# Changing a minibinder against SufE

The target is the Fe-S metabolism protein SufE from Eggerthellaceae.

Target sequence: MGNVQKSIAELQDKIVDDFLAIGDPLSQYEYLLEFAASLPKLDAQNKIDENLVEGCQSRVWLILECKNDRLSLTADSDTLIVRGILNLLIEILDGQSCSEVAAADLYFLREANLMMTFNEARRKGIGSAIASIKAYAASQTNLG

Starting binder sequence: RRRFLRVRRVLRRFRRFLERYRERNGSRLGERRVRVAVRLLIRYLNQESANAESALPSVQRRLDRQ

Folding the sequences together gives this model.
């Protein structure tokens, strides 16, 4: 559950290394789909409009909480490949310092080539989800 | 879960198709066409409205055309 020993950068670097070691685009896509399959479904009581990310063509629900400067992140989507991206975000950000999440650059998306095969609407929606997570984290910190 | 299994079946069928294509076409040009076809299939599978089962025939037809 907790990744409090590894930084956001270390977790992203591991993901990038794992994807690049596979090398083959078809096998990389299959690997991403395994993350999609392993994301737990969100309980129906949490699939409410208040948890929806705005600006996504697919439905993306985020449940965000910050206690003692530790982010709790759970998520779901009605779109298979989006679930894969959400699970990777959880791997990287869940349990991390909210102030560090607010300041983080999520470069793994670029460096693992995870966005290359998505259309413009899909890329925008994923960006909106990330922006929502970072904005929430920022609102929970004393950064200002 | 059932959508995940459908996509996996499509990917397995595509790999088998590629094996047969490579046996038929052992040239460098054939391998470039295979790389393009892989990217196209993944783009189709990623489309919000695309049905995974319908994506495969489209890519196969494009690869079979010379």
């Amino acid at each position: 559950m907790g990744n409090v020993q590894k930084s956001i950068a270390e977790l992203q670097d591991k993901i990038v290394d794992d994807f690049l070691a596979i090398g083959d685009p078809l096998s990389q896509y299959e690997y991403l789909l395994e993350f999609a399959a392993s994301l737990p479904k969100l309980d129906a009581q949490n699939k409410i409009d208040e948890n929806l990310v705005e600006g996504c063509q697919s439905r993306v629900w985020l449940i965000l909480e910050c206690k003692n400067d530790r982010l709790s992140l759970t998520a779901d989507s009605d779109t298979l490949i989006v679930r894969g991206i959400l699970n990777l975000l959880i791997e990287i950000l869940d349990g991390q310092s909210c102030s560090e999440v607010a300041a983080a650059d999520l470069y793994f998306l670029r460096e693992a080539n995870l966005m290359m095969t998505f259309n413009e609407a899909r890329r925008k929606g994923i960006g909106s989800a990330i922006a929502s997570i970072k904005a929430y984290a920022a609102s929970q910190t004393n950064l200002g | 879960r059932r959508r995940f299994l459908r996509v996996r079946r499509v990917l397995r069928r595509f790999r088998r198709f590629l094996e047969r294509y490579r046996e038929r076409n052992g040239s460098r040009l054939g391998e470039r066409r295979v790389r393009v076809a892989v990217r196209l299939l993944i783009r189709y599978l990623n489309q919000e409205s695309a049905n995974a089962e319908s994506a495969l025939p489209s890519v196969q037809r494009r690869l079979d055309r010379q």

However plausible, the structures and binding effects described here are computed, not measured.

## Mutant 1: I42L+N46S

Problem: Relative to the starting binder, our initial template, would I42L+N46S be expected to raise or lower binding?

Solution: Raise it, most likely. On binder helix 2, L42 keeps isoleucine's contacts with target Y29 and T117 and also reaches P25 and L26. Binder S46, though smaller than asparagine, still hydrogen-bonds to target Y29 and T117. Leucine may fit this largely nonpolar patch better, but neither change is tested alone. This mutant becomes the template.

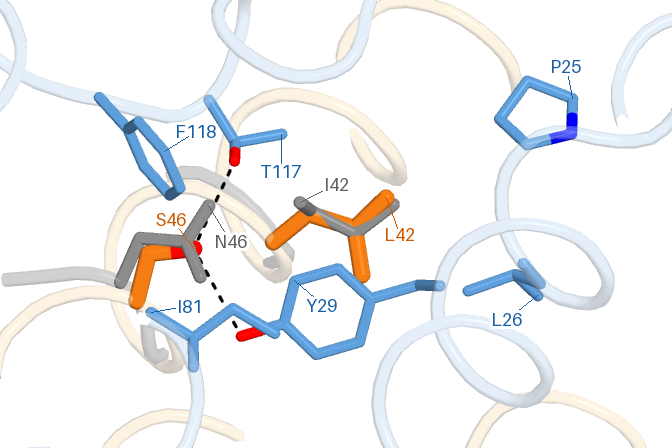
I42L+N46S beside target P25, L26, Y29 and T117, with old side chains gray, new ones orange and target residues blue. Here and below, any dashes link polar atoms that lie close in one sampled model; the text goes by what most predictions agree on, which may be fewer bonds.

## Mutant 2: R8Y+L11A+L42I+R43M

Problem: Is R8Y+L11A+L42I+R43M deleterious to binding?

Solution: Yes, it is predicted to be severely deleterious. No reliable bound structure emerges, leaving only the old contacts as clues. Template L11, on helix 1, rests against target E30, while L42 covers target P25, L26, Y29 and T117. Shortening one and reverting the other may weaken packing on both helices, though the other changes could contribute. The template stays.

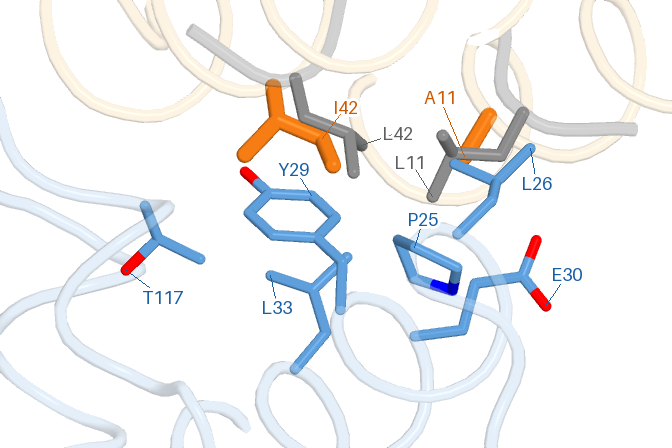
L11A+L42I with target P25, L26, Y29, E30 and T117.

## Mutant 3: R8Q+R15G+V38N+L45F

Problem: Is binding lower or higher after R8Q+R15G+V38N+L45F?

Solution: Predicted binding is far lower, and the binder's placement is uncertain. Template R15, on helix 1, forms salt bridges with target D24 and E30 and a hydrogen bond with target S27. Glycine removes that side chain and tends to destabilize helices, while V38N puts a polar group where valine meets target L26. Either could hurt. Nothing is carried forward.

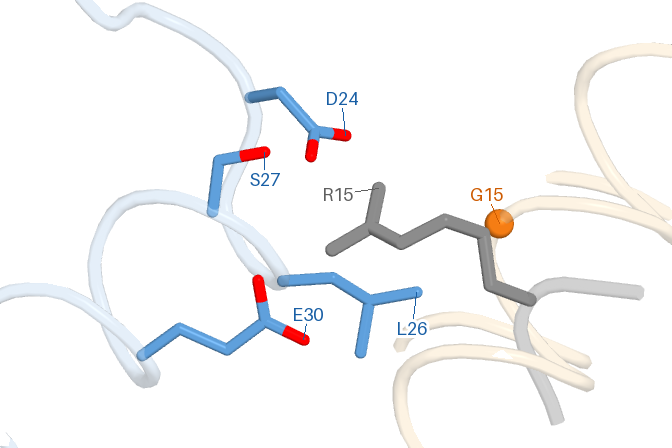
R15G, overlaid on the template's pose, with target D24, L26, S27 and E30.

## Mutant 4: R15N+L42T

Problem: The budget covers only mutants that improve binding. Does R15N+L42T qualify?

Solution: It doesn't; predicted binding falls sharply, with no trustworthy complex. Short, neutral asparagine cannot replace the salt bridges of binder R15, and threonine offers less nonpolar surface than leucine to target P25, L26 and Y29. Both losses plausibly matter. The template is unchanged.

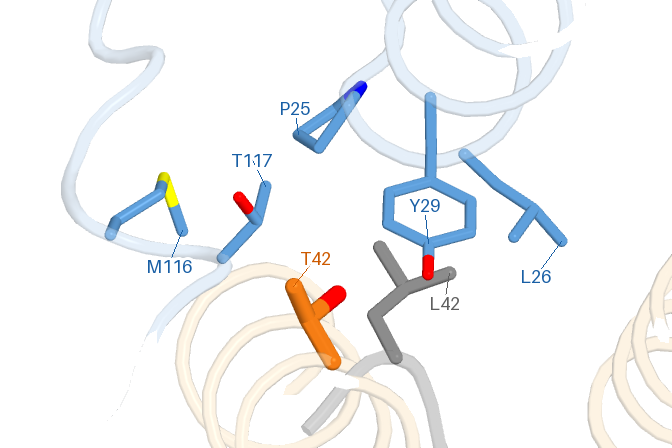
L42T with target P25, L26, Y29 and T117.

## Mutant 5: R43Q

Problem: Would R43Q be expected to raise or lower binding relative to the template?

Solution: Neither; predicted binding stays about the same. Arginine and glutamine at this helix 2 position both lie against target T117, suggesting that the contact needs no positive charge. The template keeps R43.

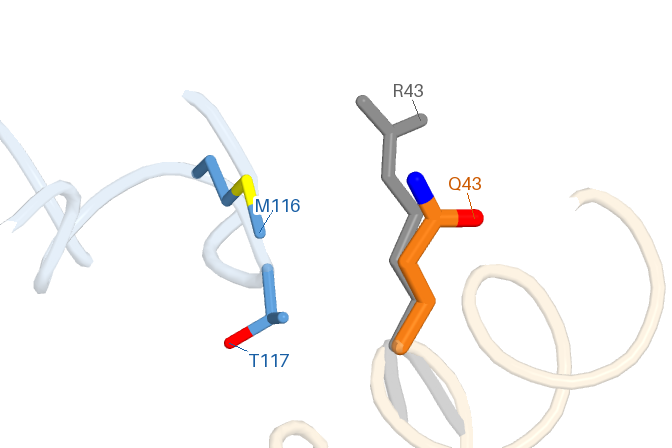
R43Q beside target M116 and T117.

## Mutant 6: L11I+L41F+E48D

Problem: Is L11I+L41F+E48D deleterious to binding?

Solution: No; it is predicted to be advantageous. Binder I11 keeps the contact with target E30 and adds L26. On helix 2, F41 also reaches target L26, whereas leucine had no steady partner. Better coverage of this hydrophobic residue may outweigh the losses: loop position 48 leaves target T79, binder V38 loosens from target L26, and binder S46 loses a backbone hydrogen bond. All three changes enter the template.

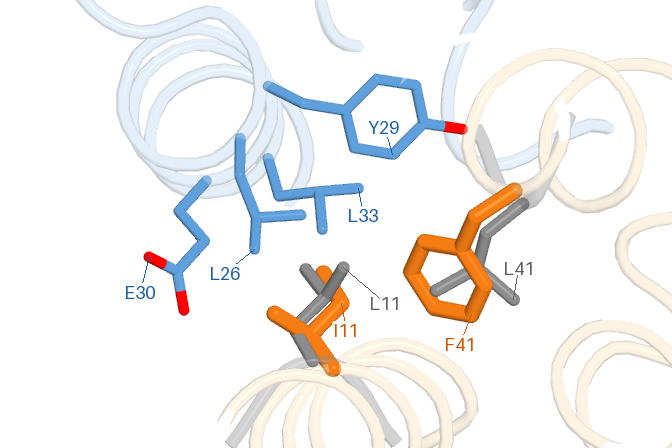
L11I+L41F with target L26, Y29, E30 and L33.

## Mutant 7: R3Y+I11L+R15T+V38A

Problem: Is binding lower or higher after R3Y+I11L+R15T+V38A?

Solution: Much lower, by prediction, with no dependable binding position. Template R3 hydrogen-bonds to the backbone of target D78, and template R15 engages target L26, S27 and E30. Replacing R15 again accompanies a large loss, which suggests that it matters without isolating its effect. The template stands.

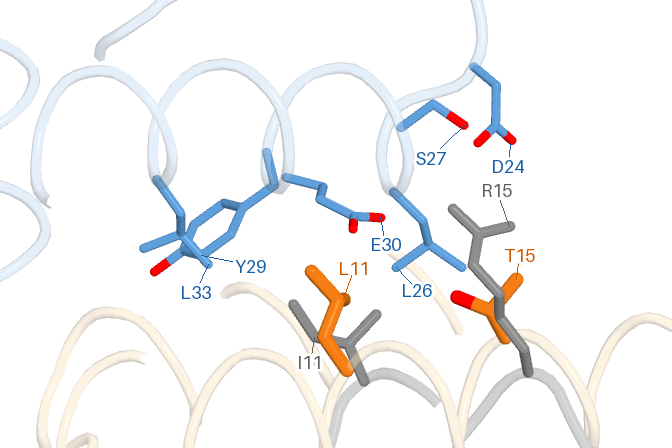
I11L+R15T with target D24, L26, S27 and E30.

## Mutant 8: V38I+R43Q

Problem: If only improved binders earn a place, does V38I+R43Q qualify?

Solution: It doesn't; predicted binding is flat. Binder I38 settles against target P25 and L26, which valine only grazes. Binder Q43 trades arginine's faint contact with target T117 for a hydrogen bond to the M116 backbone and contact with F118. Meanwhile binder I11 loses target L26, perhaps offsetting these gains. Neither change is adopted here.

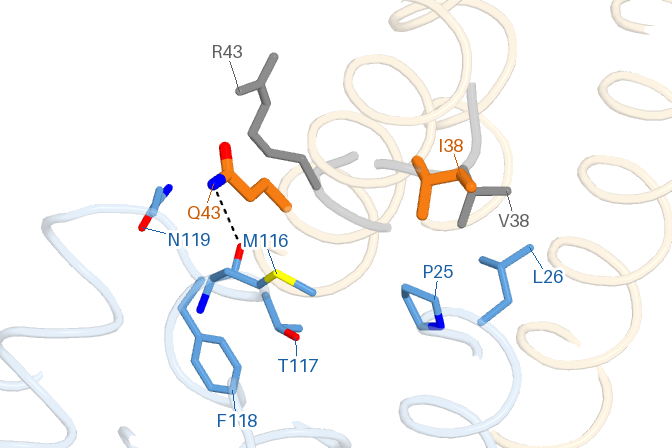
V38I+R43Q with target P25, L26, M116 and F118.

## Mutant 9: V38L+F41W

Problem: Should V38L+F41W raise or lower binding relative to the template?

Solution: Lower it greatly, according to the prediction. Template V38 and F41 both sit near target L26, so enlarging them together may overcrowd that spot. Without a convincing model of the mutant complex, this remains a guess. The template stays.

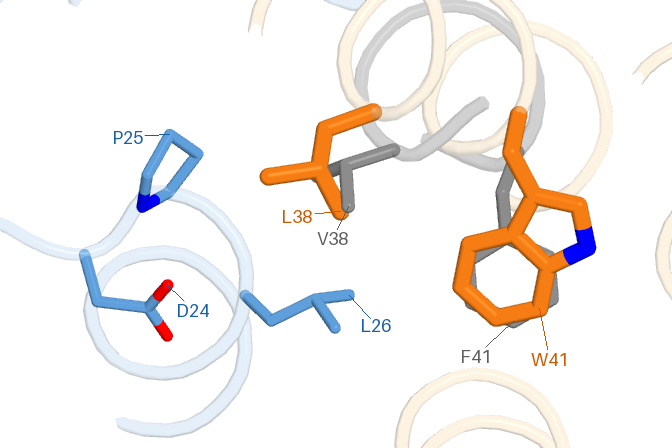
V38L+F41W with target D24, P25 and L26.

## Mutant 10: R20D+R43Q+R62W

Problem: Does R20D+R43Q+R62W harm binding?

Solution: No; it is expected to help. Binder Q43 again engages the target's M116 backbone and F118, and target L26 regains binder V38 while losing I11. Binder positions 20 (helix 1) and 62 (helix 3) have no steady target contact before or after. Since the same Q43 contacts bring no net gain in mutant 8, the contacts do not fully explain this improvement. The template takes all three changes.

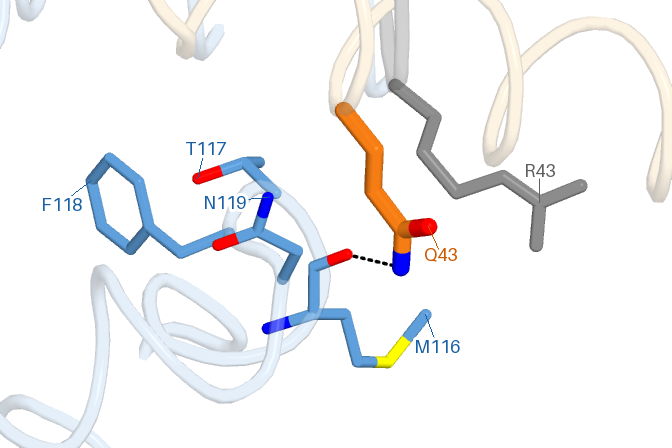
R43Q with target M116, T117, F118 and N119.

## Mutant 11: I11K+Q43N+S46D

Problem: Is binding lower or higher after I11K+Q43N+S46D?

Solution: Computed binding is far lower, and the binder cannot be placed reliably. I11K introduces a charge where isoleucine lies against target Y29 and E30, and Q43N shortens the reach toward target M116. S46D puts a carboxylate where serine nestles among target Y29, T117 and F118. Burying charges may be costly, but the effects cannot be separated. None is kept.

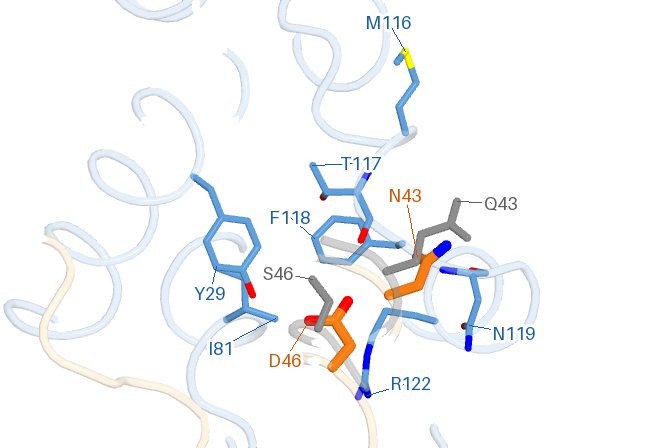
Q43N+S46D, overlaid on the template's pose, with target Y29, M116, T117 and F118.

## Mutant 12: F41L+Q43N+L45K

Problem: With funds for improvements only, does F41L+Q43N+L45K qualify?

Solution: It doesn't; predicted binding drops steeply, leaving no credible complex to inspect. Helix 2 loses the ring that meets target L26, has a shorter amide near target M116, and carries a charge where leucine meets target Y29. Any of these could be responsible. The template holds.

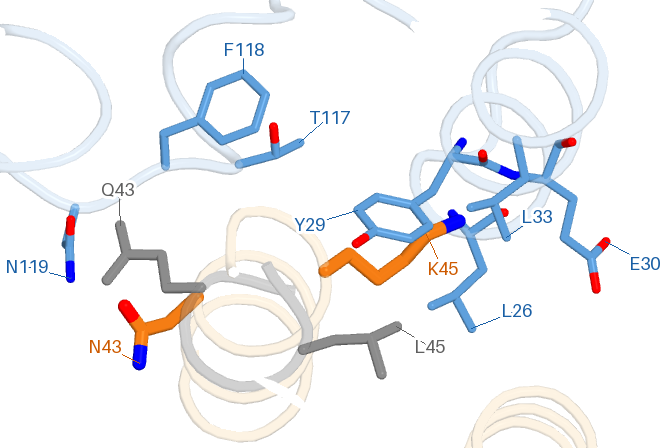
Q43N+L45K, overlaid on the template's pose, with target L26, Y29, T117 and F118.

## Mutant 13: F4R

Problem: Would F4R be expected to raise or lower binding relative to the template?

Solution: Raise it, most likely. On helix 1, R4 preserves phenylalanine's packing against target L33 and A37 and adds a salt bridge with target E34. Arginine seems to suit this nonpolar patch with an acidic edge because it combines a hydrocarbon stem and a positive tip. Binder V38 and Q43 also gain contacts. F4R joins the template.

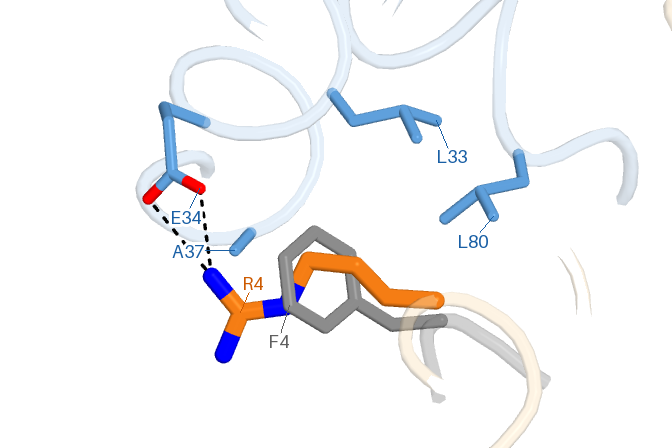
F4R with target L33, E34, A37 and L80.

## Mutant 14: R1S+Q47D

Problem: Is R1S+Q47D deleterious to binding?

Solution: No, it is predicted to be neutral. The binder's first residue has no steady target contact in either form. On helix 2, Q47 makes a backbone hydrogen bond with target R122, whereas D47 only brushes target Q57, N119 and R122. That bond appears dispensable here, as does the lost contact between binder I11 and target Y29. The template is unchanged.

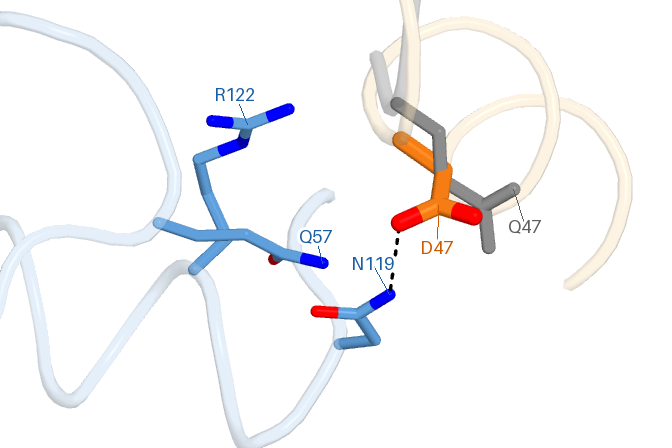
Q47D with target Q57, N119 and R122.

## Mutant 15: Q43D

Problem: Is binding lower or higher after Q43D?

Solution: Modelled binding is much lower. Template Q43 hydrogen-bonds with the target backbone at M116 and T117 and lies against F118 and N119. Aspartate merely skims this stretch, and binder L42 and Q47 lose their contacts with target T117 and R122, respectively. Since arginine is tolerated here, aspartate is probably too short, unfavorably charged, or limited by a side chain that cannot donate a hydrogen bond. The template keeps Q43.

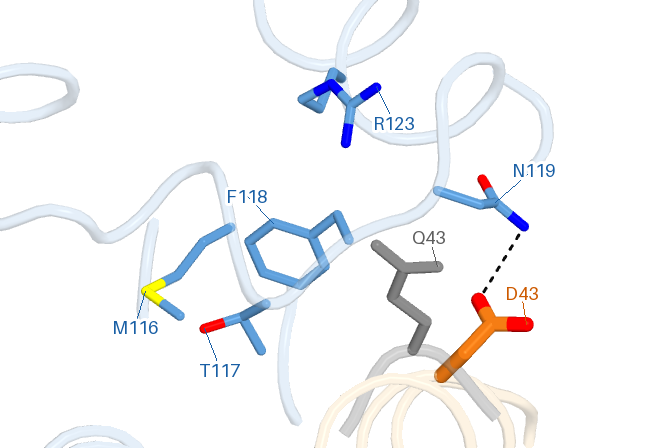
Q43D with target M116, T117, F118 and N119.

## Mutant 16: R8L+E19A+E23R+S27G

Problem: Only gains in binding fit the budget. Does R8L+E19A+E23R+S27G qualify?

Solution: It qualifies; predicted binding goes up. On helix 1, position 8 exchanges a salt bridge with target E34 for packing against target E30 and L33. Binder R4 also loses its bridge to E34, so that pairing seems optional. Binder positions 19, 23 and 27 have no steady target contact before or after. Leucine's packing is a plausible contributor, but it is not isolated. All four changes enter the template.

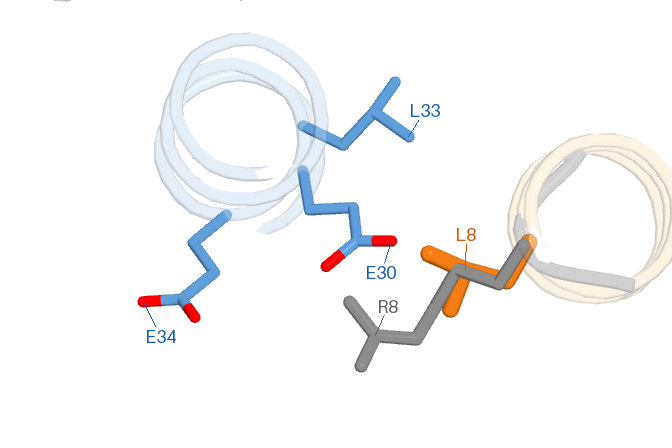
R8L with target E30, L33 and E34.

## Mutant 17: N25K+P57A+R65A

Problem: Would N25K+P57A+R65A be expected to raise or lower binding relative to the template?

Solution: Lower it, most likely. Binder position 25 lies in a loop and positions 57 and 65 in helix 3, and none steadily touches the target in either form. Binder Q43 loses target F118 while binder Q47 gains target N119, but these shifts do not clearly explain the decline. The template stays.

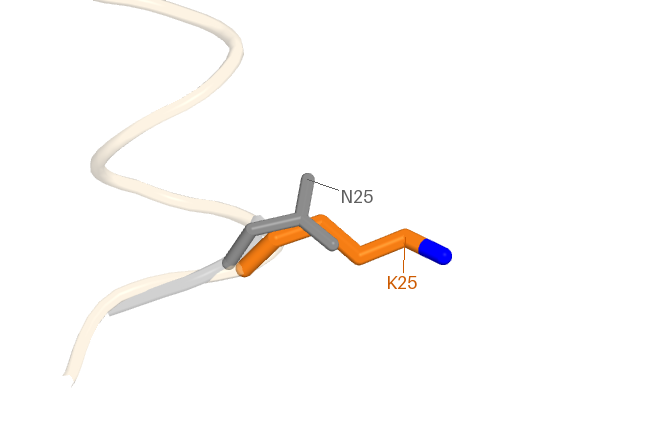
N25K, with the template overlaid on the mutant's pose and no target residue near enough to draw.

## Mutant 18: R1S+V7I+V36Q

Problem: Is R1S+V7I+V36Q deleterious to binding?

Solution: No, its computed effect is neutral. On helix 1, I7 meets target L33 as valine does, and binder position 36 makes no steady contact either way. R1S removes a positive charge near target K41, but binder R3 now approaches the like-charged target R83, and binder L8 loses target L33. These effects may cancel. The template is retained.

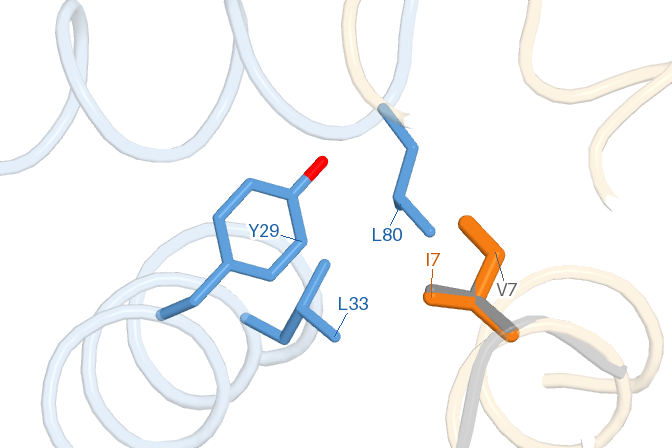
V7I with target Y29, L33 and L80.

## The resulting design

The best design overall is mutant 16, predicted to bind far better than the starting binder, with a confidently modelled interface. It carries F4R+R8L+L11I+E19A+R20D+E23R+S27G+L41F+I42L+R43Q+N46S+E48D+R62W.

Final binder sequence: RRRRLRVLRVIRRFRRFLADYRRRNGGRLGERRVRVAVRLFLQYLSQDSANAESALPSVQRWLDRQ

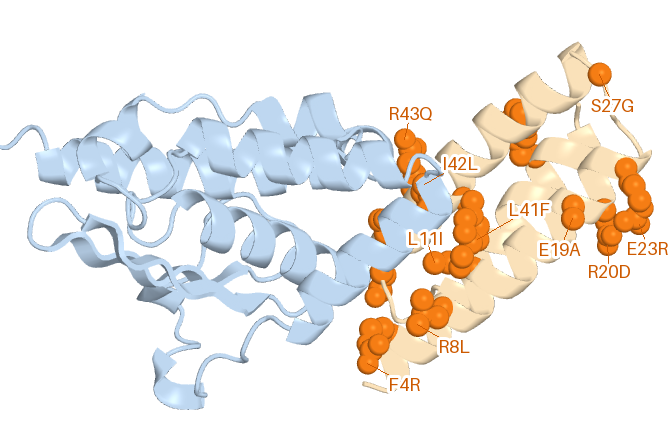
The whole final complex, with the target pale blue, the binder pale orange and side chains that differ from the start as orange spheres.

## What this target wants from a binder

The predictions favor nonpolar coverage of target P25, L26, Y29 and L33. Binder helix 1 supplies it through V7, L8, I11 and F14, and helix 2 through V38, F41, L42 and L45. At binder position 4, arginine is favored over phenylalanine and still reaches target L33.

Around that core, they favor well-placed polar groups. Binder R15 pairs with target D24 and E30, and binder R3 bonds to the backbone of target D78. Position 43 suits a long hydrogen-bond donor, with glutamine reaching the backbone of target M116. A small, neutral serine at position 46 bonds to target Y29 and T117.

The clearest thing to avoid is aspartate at binder position 43, which alone causes a large predicted loss. Evidence from combined changes also argues against replacing R15, putting polar or charged residues at positions 11, 38, 42 or 45, placing aspartate at 46, or enlarging 38 and 41 together.